# Mutating a minibinder against DinB

The starting design is a helical minibinder of 72 residues that rests its second and third helices against the putative damage-inducible protein DinB of Aliiruegeria haliotis. Every structure here is computed, and each verdict on binding is inferred from those structures rather than measured.

Target sequence: MVSVEFVREMARYNEWQNTALGAAAAALDSDALTRDRGAFFGSILATLNHLLWADRLWMSRLAGWEAPAGSMTENLSLCPTLACWAGDRARADGRIRLWAQRLRPANLRGDLVWYSGLQGKDIVKPIATCVTHMFNHQTHHRGQVHAMLTAAGAETAATDLVFMPEE

Starting design: SLSDEELIQELENAKNPNELYQALAKALRRVIRKKAAGEDASELAKAVDEYYELNMDVLLSGDTSVFEKRNQ

In silico complex, binder last:
């Protein structure tokens, strides 16, 4: 379903967009970042926190990262400030890019398996689907952040992948 | 308009993943609004966390047997 080249491209896009959203969000104060704006996760910062937490969760399954602490409601306050988030996000993006650079086609074949304590059994999903979901989930919720940023009057950068600078 | 207790009841009474997801979306939004207003959301947040984890596991596995006792 997916190639290593696709995963590498999406890891670069993820970092490019997260850097851009962090820069746009930096124009806003703490009240503007934490205000409930009616988005699914409420605020700009809560949505950014959820994305970081979710990436750590998926990377714990895909690449053996330490599983993130916190629950569905707790992850929304993962980083108390934008500066905390930006630092942690940049570190996660760098690690994801390194993982993507080291991928071989065989790593994307087959199934990802993890234990569900609630189901009392292993969950089995195609690795390619899990990787695709992680990047799709990122883009979906970044769209919510972008909408909140523009509504707040922040200047945002280009989001179209085809405008991503070459390396 | 539902109370926190009524929202928790909807989570407990959901009979399938779609009903549970809809109840979770409402309850999560309430938790977010209460936290933004400085109100205590701890009981509702605990329920949301428990049932969200359950629903995600069911959706990922495709195994709906956990709902069978609710359908009795």
């Amino acid at each position: 379903m997916v190639s290593v080249e696709f995963v590498r491209e999406m890891a670069r896009y993820n970092e490019w967009q997260n850097t851009a959203l962090g820069a746009a969000a930096a124009a806003l104060d703490s009240d503007a970042l934490t205000r409930d704006r009616g988005a699914f996760f409420g605020s700009i910062l809560a949505t950014l926190n959820h994305l970081l937490w979710a990436d750590r969760l998926w990377m714990s399954r895909l690449a053996g990262w330490e599983a993130p602490a916190g629950s569905m409601t707790e992850n929304l306050s993962l980083c108390p400030t934008l500066a905390c988030w930006a630092g942690d996000r940049a570190r996660a993006d760098g690690r994801i890019r390194l993982w993507a650079q080291r991928l071989r086609p065989a790593n994307l074949r087959g199934d990802l398996v993890w234990y569900s304590g609630l189901q009392g059994k292993d969950i089995v999903k195609p690795i390619a689907t899990c990787v695709t979901h992680m990047f799709n989930h990122q883009t979906h919720h970044r769209g919510q952040v972008h909408a909140m940023l523009t509504a707040a009057g922040a200047e945002t950068a280009a989001t179209d992948l085809v405008f991503m600078p070459e390396e | 308009s539902l109370s926190d207790e009524e929202l928790i009841q909807e989570l407990e009474n959901a009979k399938n993943p779609n009903e549970l997801y809809q109840a979770l979306a409402k309850a999560l939004r309430r938790v977010i609004r209460k936290k933004a207003a400085g109100e205590d959301a701890s009981e509702l947040a605990k329920a949301v966390d428990e049932y969200y984890e359950l629903n995600m596991d069911v959706l990922l596995s495709g195994d709906t047997s956990v709902f069978e006792k609710r359908n009795q």

Binder helix 2 covers the target loop bearing F40 and F41. Helix 3 runs from the target's S71–T73 loop to its W114–K125 region. Each variant is made from the template, the best design so far, and compared with it.

## Variant 1

What consequence are L11A, Y21F and L60F expected to have for binding?

Prediction: Binding becomes weaker. Binder F60 keeps the leucine's contacts with target W114 and K125 and adds W58. Binder position 21 still grazes target F40, and position 11 stays off the interface, but binder R29 loses its hydrogen bond to the backbone of target A39. No single mutation can be blamed.

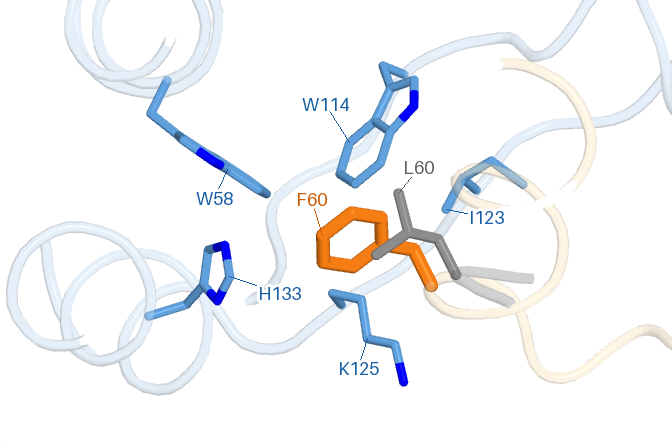
L60F, with the old side chain in gray, the new one in orange, and target residues including W58, W114 and K125 in blue. Throughout, dashed lines are the polar contacts of just the one model drawn; some don't hold up in repeat predictions, and the text doesn't count them.

## Variant 2

True or false: L28N, L54G and S61N together weaken predicted binding.

Prediction: True, it becomes far weaker, and the binder cannot be placed reliably. In the template, binder L28 lies against target F40 and F41, L54 brushes target L118, and S61 hydrogen-bonds to target Q119. A polar amide probably suits the phenylalanines poorly, and glycine may loosen helix 3.

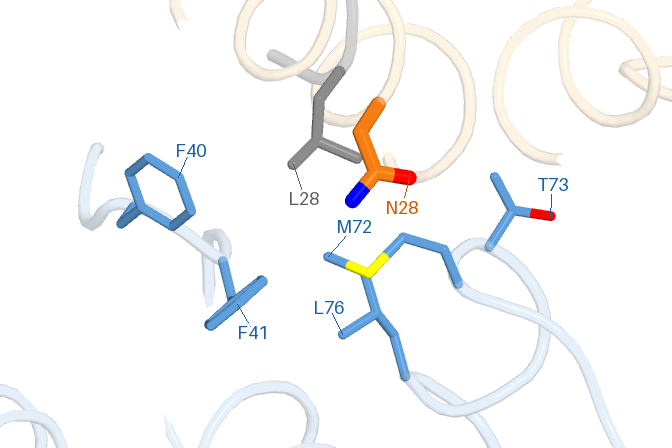
L28N beside target F40, F41 and M72.

## Variant 3

Could you tell me whether A36R weakens modelled binding?

Prediction: Yes, it gives a weaker binder. The alanine has no lasting partner, whereas arginine forms a salt bridge with target D31 and hydrogen-bonds to target T34. These gains do not explain the decline, though exposed polar contacts often give little advantage over contact with water.

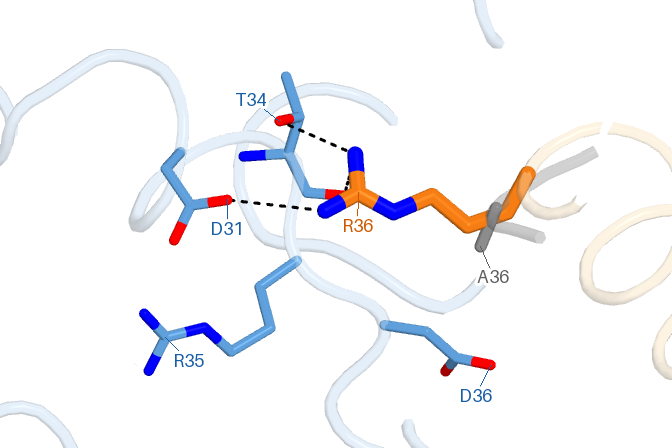
A36R near target D31 and T34.

## Variant 4

Is the variant with I32R and R33N a stronger or weaker predicted binder than the template?

Prediction: Much weaker, with no dependable docking arrangement. Binder I32 normally nestles against target F41 and L76, while R33 only skims target D36. Putting a charge into that hydrophobic patch is the likelier cause, although neither mutation is tested alone.

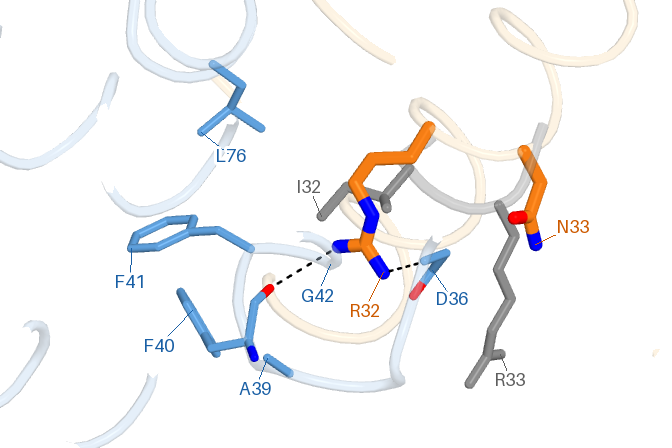
I32R and R33N with target D36, F41 and L76.

## Variant 5

Is the pair D49M and E53V neutral as far as computed binding goes?

Prediction: No, it is highly detrimental, and the binder's placement becomes uncertain. Binder D49 hydrogen-bonds to target S71 and T73 and to the backbone of M72 and T73, a network methionine cannot reproduce. Replacing binder E53, which lies on target L118, with a poorer helix former may add to the cost.

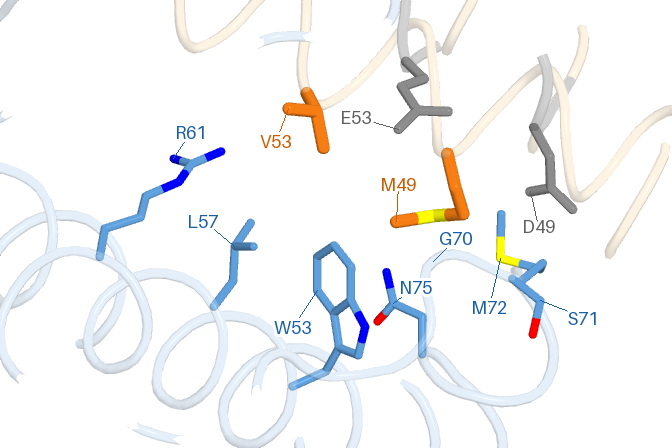
D49M and E53V near target W53, S71 and M72.

## Variant 6

What do Y21R, D49E and V66G do to predicted binding?

Prediction: Binding becomes far weaker, and no trustworthy pose emerges. Binder Y21 only grazes target F40 and binder V66 has no regular target partner, so suspicion falls on D49E. Glutamate keeps the charge but may be too long for the target's S71–T73 loop. The other mutations could also harm the fold.

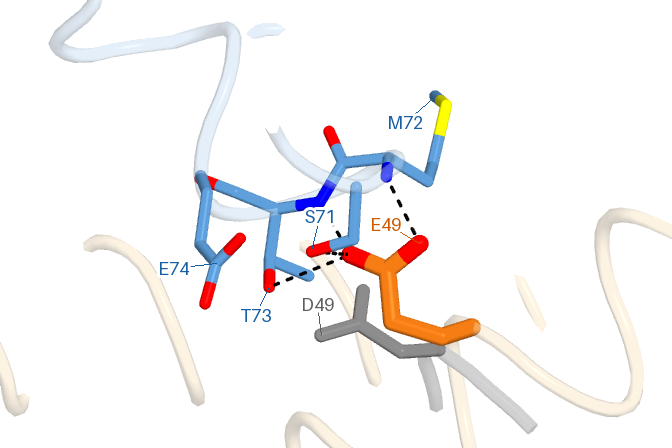
D49E beside target S71, M72 and T73.

## Variant 7

True or false: R29Q weakens modelled binding.

Prediction: False, it barely shifts, and the template is retained. Binder R29 forms a salt bridge with target D36 and bonds to the backbone of target A39. Glutamine instead bonds to the backbone of target F40 and still leans on that residue. Binder R33 takes over the salt bridge, which may compensate.

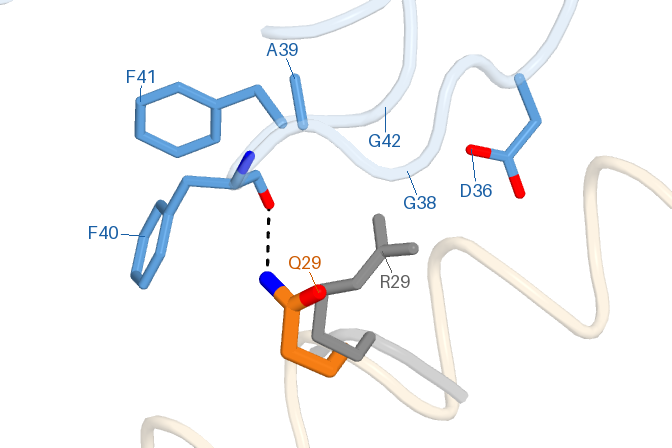
R29Q with target D36, A39 and F40.

## Variant 8

Might R29V make this a weaker predicted binder?

Prediction: Yes, a far weaker one. Valine keeps none of the arginine's contacts, and binder A45 comes away from target T73. Since glutamine is tolerated, position 29 seems to need the reach to hydrogen-bond to the target backbone more than it needs a charge.

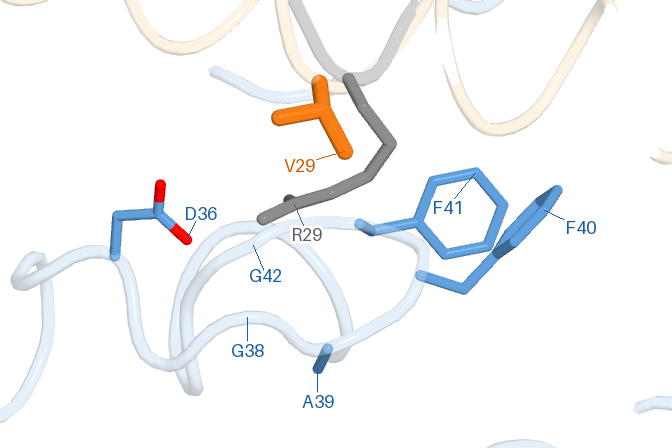
R29V with target D36, A39 and F40.

## Variant 9

Is the variant with A25K, R29Q and L60F expected to bind more strongly or more weakly than the template?

Prediction: More strongly, and it becomes the template. Binder K25 rests on target F40 as alanine did, perhaps offering more surface, and Q29 trades the arginine's contacts for a bond to the F40 backbone. Binder F60 adds target W58 and I123 to the leucine's partners, W114 and K125.

Credit is hard to assign. R29Q alone is neutral, L60F also appears in the unsuccessful variant 1, and A25K is never isolated.

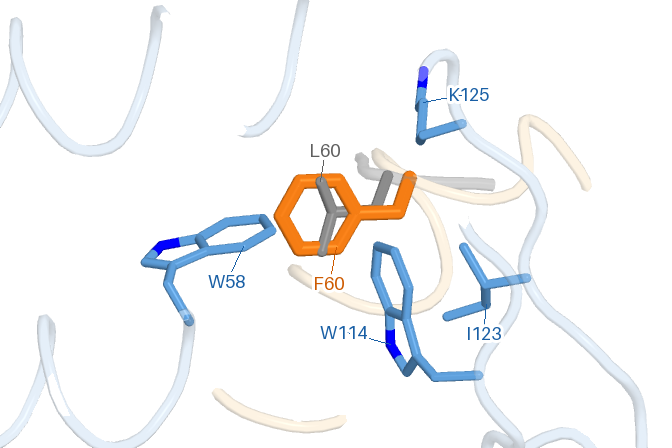
L60F among target W58, W114, I123 and K125.

## Variant 10

Is D57N a neutral mutation for predicted binding?

Prediction: No, it is detrimental. Asparagine preserves the hydrogen bond to target S116 and the contacts with Q119 and I123. Elsewhere, binder S61 loses its bond to target Q119, while binder K35 gains one to the backbone of target T73. The lost bond or the lost charge may be responsible.

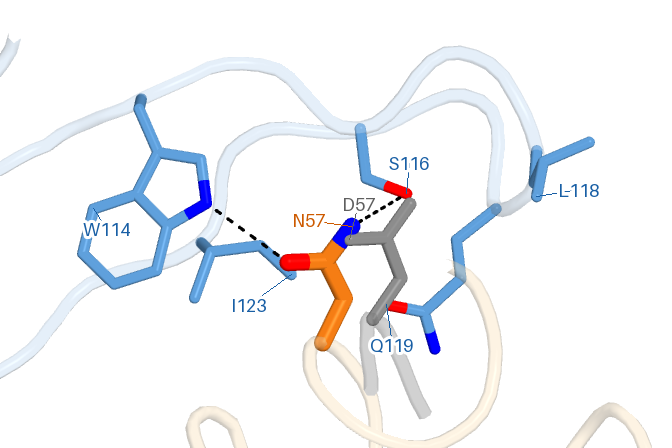
D57N beside target S116, Q119 and I123.

## Variant 11

What consequence do E10D and Y51A have for computed binding?

Prediction: Binding becomes weaker. Neither position engages the target before or after. However, binder F60 exchanges target I123 for H133, and binder S61 lets go of target Q119. Removing a large tyrosine may alter the binder's internal packing and so disturb the interface indirectly.

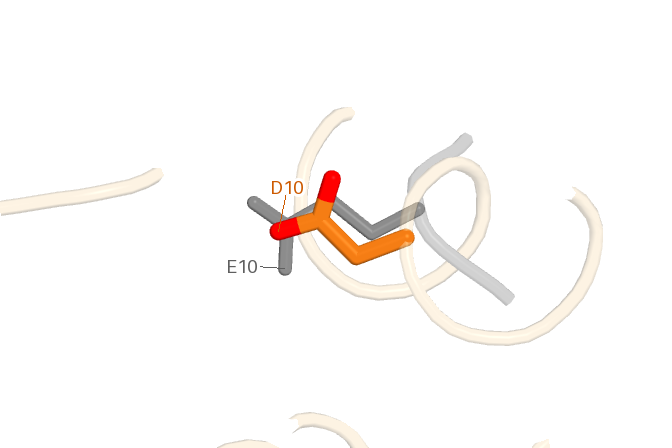
E10D, with no target residue near enough to draw.

## Variant 12

True or false: V48A, Y52F and D63E together weaken predicted binding.

Prediction: True, it becomes weaker. Binder F52 adds target W53 to the tyrosine's contact with M72, and E63 keeps the salt bridge to target K121, though without the close packing. Binder A48 hardly reaches target T73, where valine sat, and binder V31 and A45 also leave it. Uncovering that threonine may outweigh the gains.

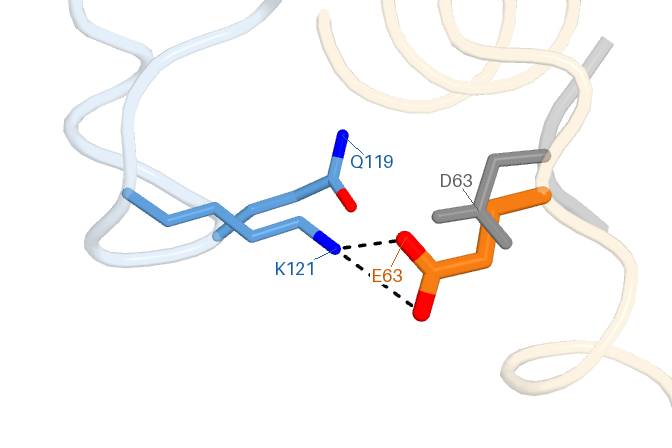
D63E near target Q119 and K121, with the old binder laid onto the new pose.

## Variant 13

Could you say whether E10D, L11A and E43P weaken modelled binding?

Prediction: Yes, they do. None of these positions holds a target contact in either design, and the only loss is the packing of binder D57 against target S116. The contacts explain little, but proline in helix 3 or smaller residues in helix 1 could unsettle the fold.

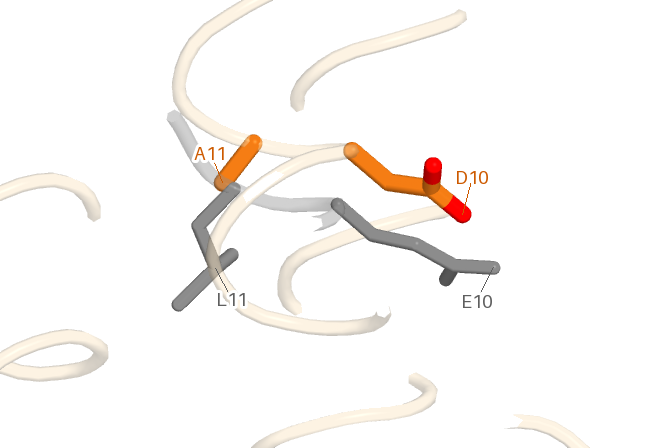
E10D and L11A, with no target residue close enough to show.

## Variant 14

Is the variant with R33Y, E50L and D63M a stronger or weaker predicted binder than the template?

Prediction: Far weaker. Binder M63 loses the aspartate's salt bridge to target K121, Y33 loses a faint touch on target D36, and L50 settles onto target L118. The pose shifts, with binder E53 replacing D57 as the hydrogen-bond partner of target S116. The missing salt bridge is a plausible cause.

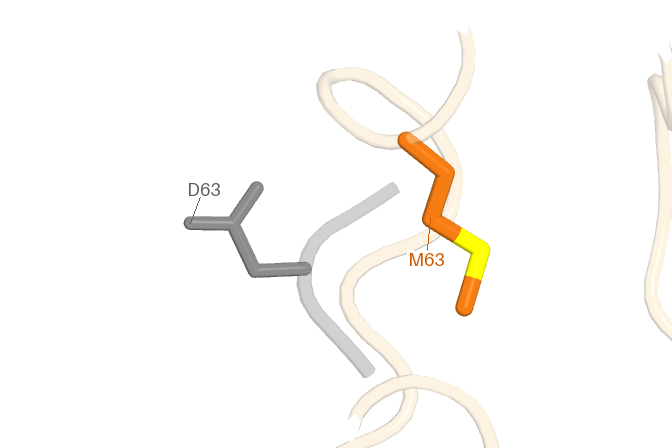
D63M, with the old binder laid onto the new pose and no target residue near enough to draw.

## Variant 15

Are I32E, E53L and V58S together neutral for computed binding?

Prediction: No, they are severely detrimental, leaving no reliable bound arrangement. In the template, these positions meet target F41 and L76, L118, and, faintly, Q119, respectively. As in variant 4, position 32 receives a charge, which suggests that its hydrophobic surroundings accept neither sign, though both variants carry other mutations.

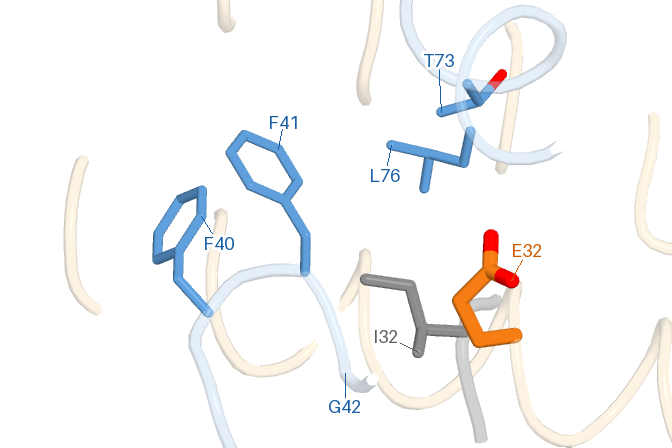
I32E beside target F41 and L76.

## Variant 16

What effect are R33A, L54M and D63L expected to have on binding?

Prediction: Binding becomes far weaker. Binder position 33 still skims target D36, and M54 sits more fully on target L118, but L63 cannot form the salt bridge with target K121. Binder D57 and F60 also lose some packing. Together with variant 14, this suggests that the negative charge at position 63 matters.

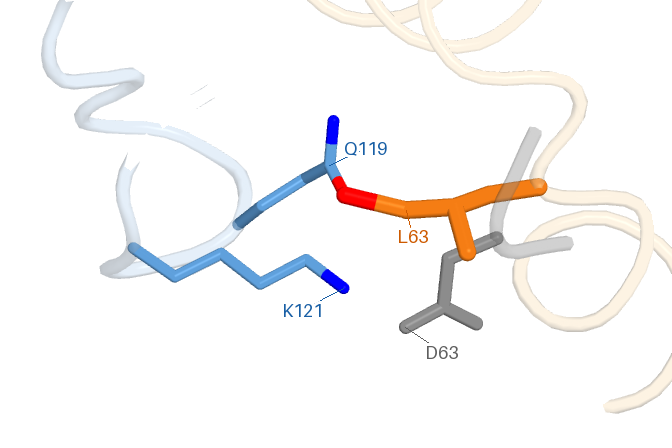
D63L near target Q119 and K121.

## Variant 17

True or false: K35R and A36K together weaken predicted binding.

Prediction: False, it becomes stronger, and both mutations enter the template. Binder K35 only brushes target T73, whereas arginine, with its broad hydrogen-bonding tip, engages that residue's backbone. Binder position 36 moves from grazing target D36 to grazing target T34 and R35.

Binder Y21 also settles onto target F40, and binder F60 swaps target I123 for H133. The new hydrogen bond may drive the gain, but the mutations are not separated.

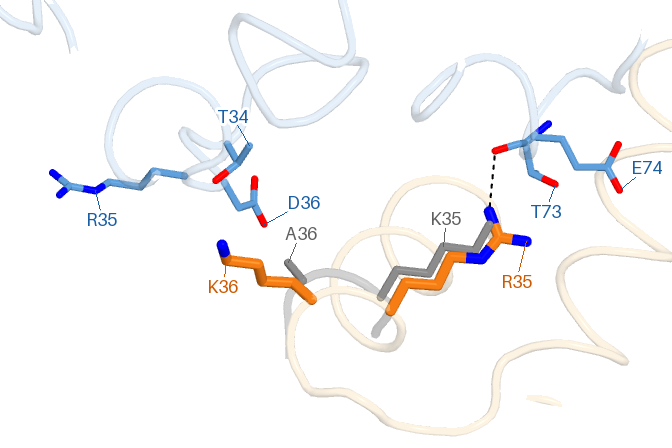
K35R and A36K near target T34, R35 and T73.

## Variant 18

Can you tell me if N55L makes this a weaker modelled binder?

Prediction: It is stronger, in fact, and N55L is carried forward. Neither side chain has a lasting target contact. Binder Y52 gains target W53, and binder D49 no longer sits close to the like charge of target E74, although binder V31 and A45 leave target T73. Leucine favors helices and may help indirectly by adjusting helix 3.

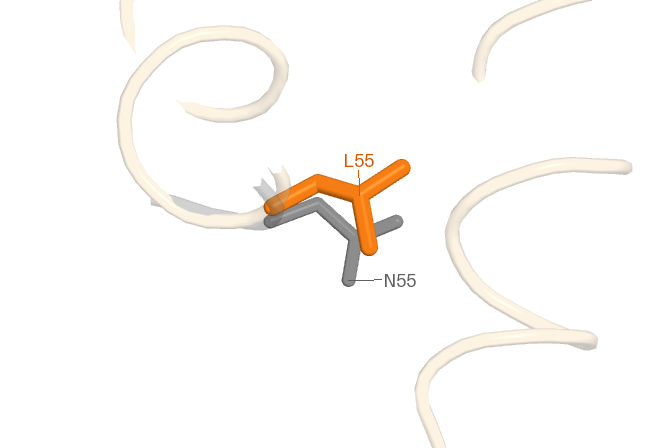
N55L, with no target residue close enough to draw.

## Variant 19

Is the variant with K15L and E50N a stronger or weaker predicted binder than the template?

Prediction: Neither, it is about on par, so the template stands. Binder position 15 remains off the interface, and position 50 only brushes target L118 either way, consistent with the lack of effect.

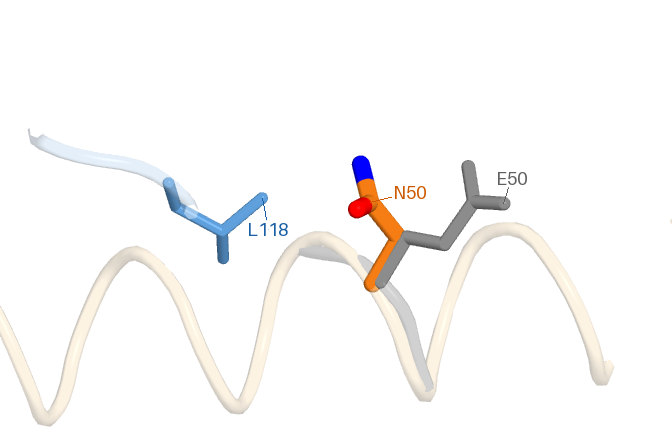
E50N near target L118.

## The resulting design

The best design is variant 18, which carries A25K, R29Q, K35R, A36K, N55L and L60F. It is predicted to bind far better than the starting design, and its interface is modelled with confidence.

Final sequence: SLSDEELIQELENAKNPNELYQALKKALQRVIRKRKAGEDASELAKAVDEYYELLMDVLFSGDTSVFEKRNQ

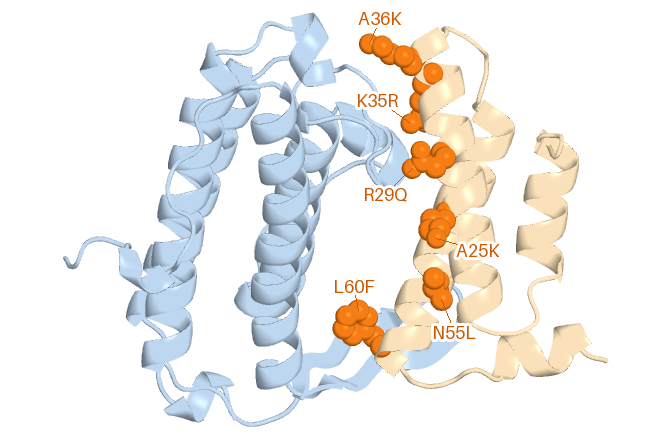
The whole final complex, with the target in pale blue, the binder in pale orange and side chains that differ from the start as orange spheres.

## What does this target want from a binder?

Around target F40, F41 and L76, the predictions favor hydrophobic binder residues L28 and I32, with Y21 and K25 also covering F40. Binder position 29 does best with a long polar side chain, glutamine or arginine, that reaches the target backbone.

At the target's S71–T73 loop, they favor the binder's short, acidic D49, flanked by V48 and Y52, with arginine at binder position 35 bonding to target T73. Farther along, the preferred design pairs binder D57 with target S116, S61 with target Q119, and D63 with target K121, and sets the aromatic F60 against target W58 and W114. Leucine at binder position 55 helps without any steady contact.

The predictions argue against valine at binder position 29, asparagine at 57 and, at least in the starting design, arginine at 36. Less directly, since the mutations come in groups, they disfavor polar or charged residues at 28 and 32, replacing D49, removing the charge at 63, shrinking V48, L11 or Y51, and putting glycine or proline in the helices. Extra contacts alone do not ensure better predicted binding.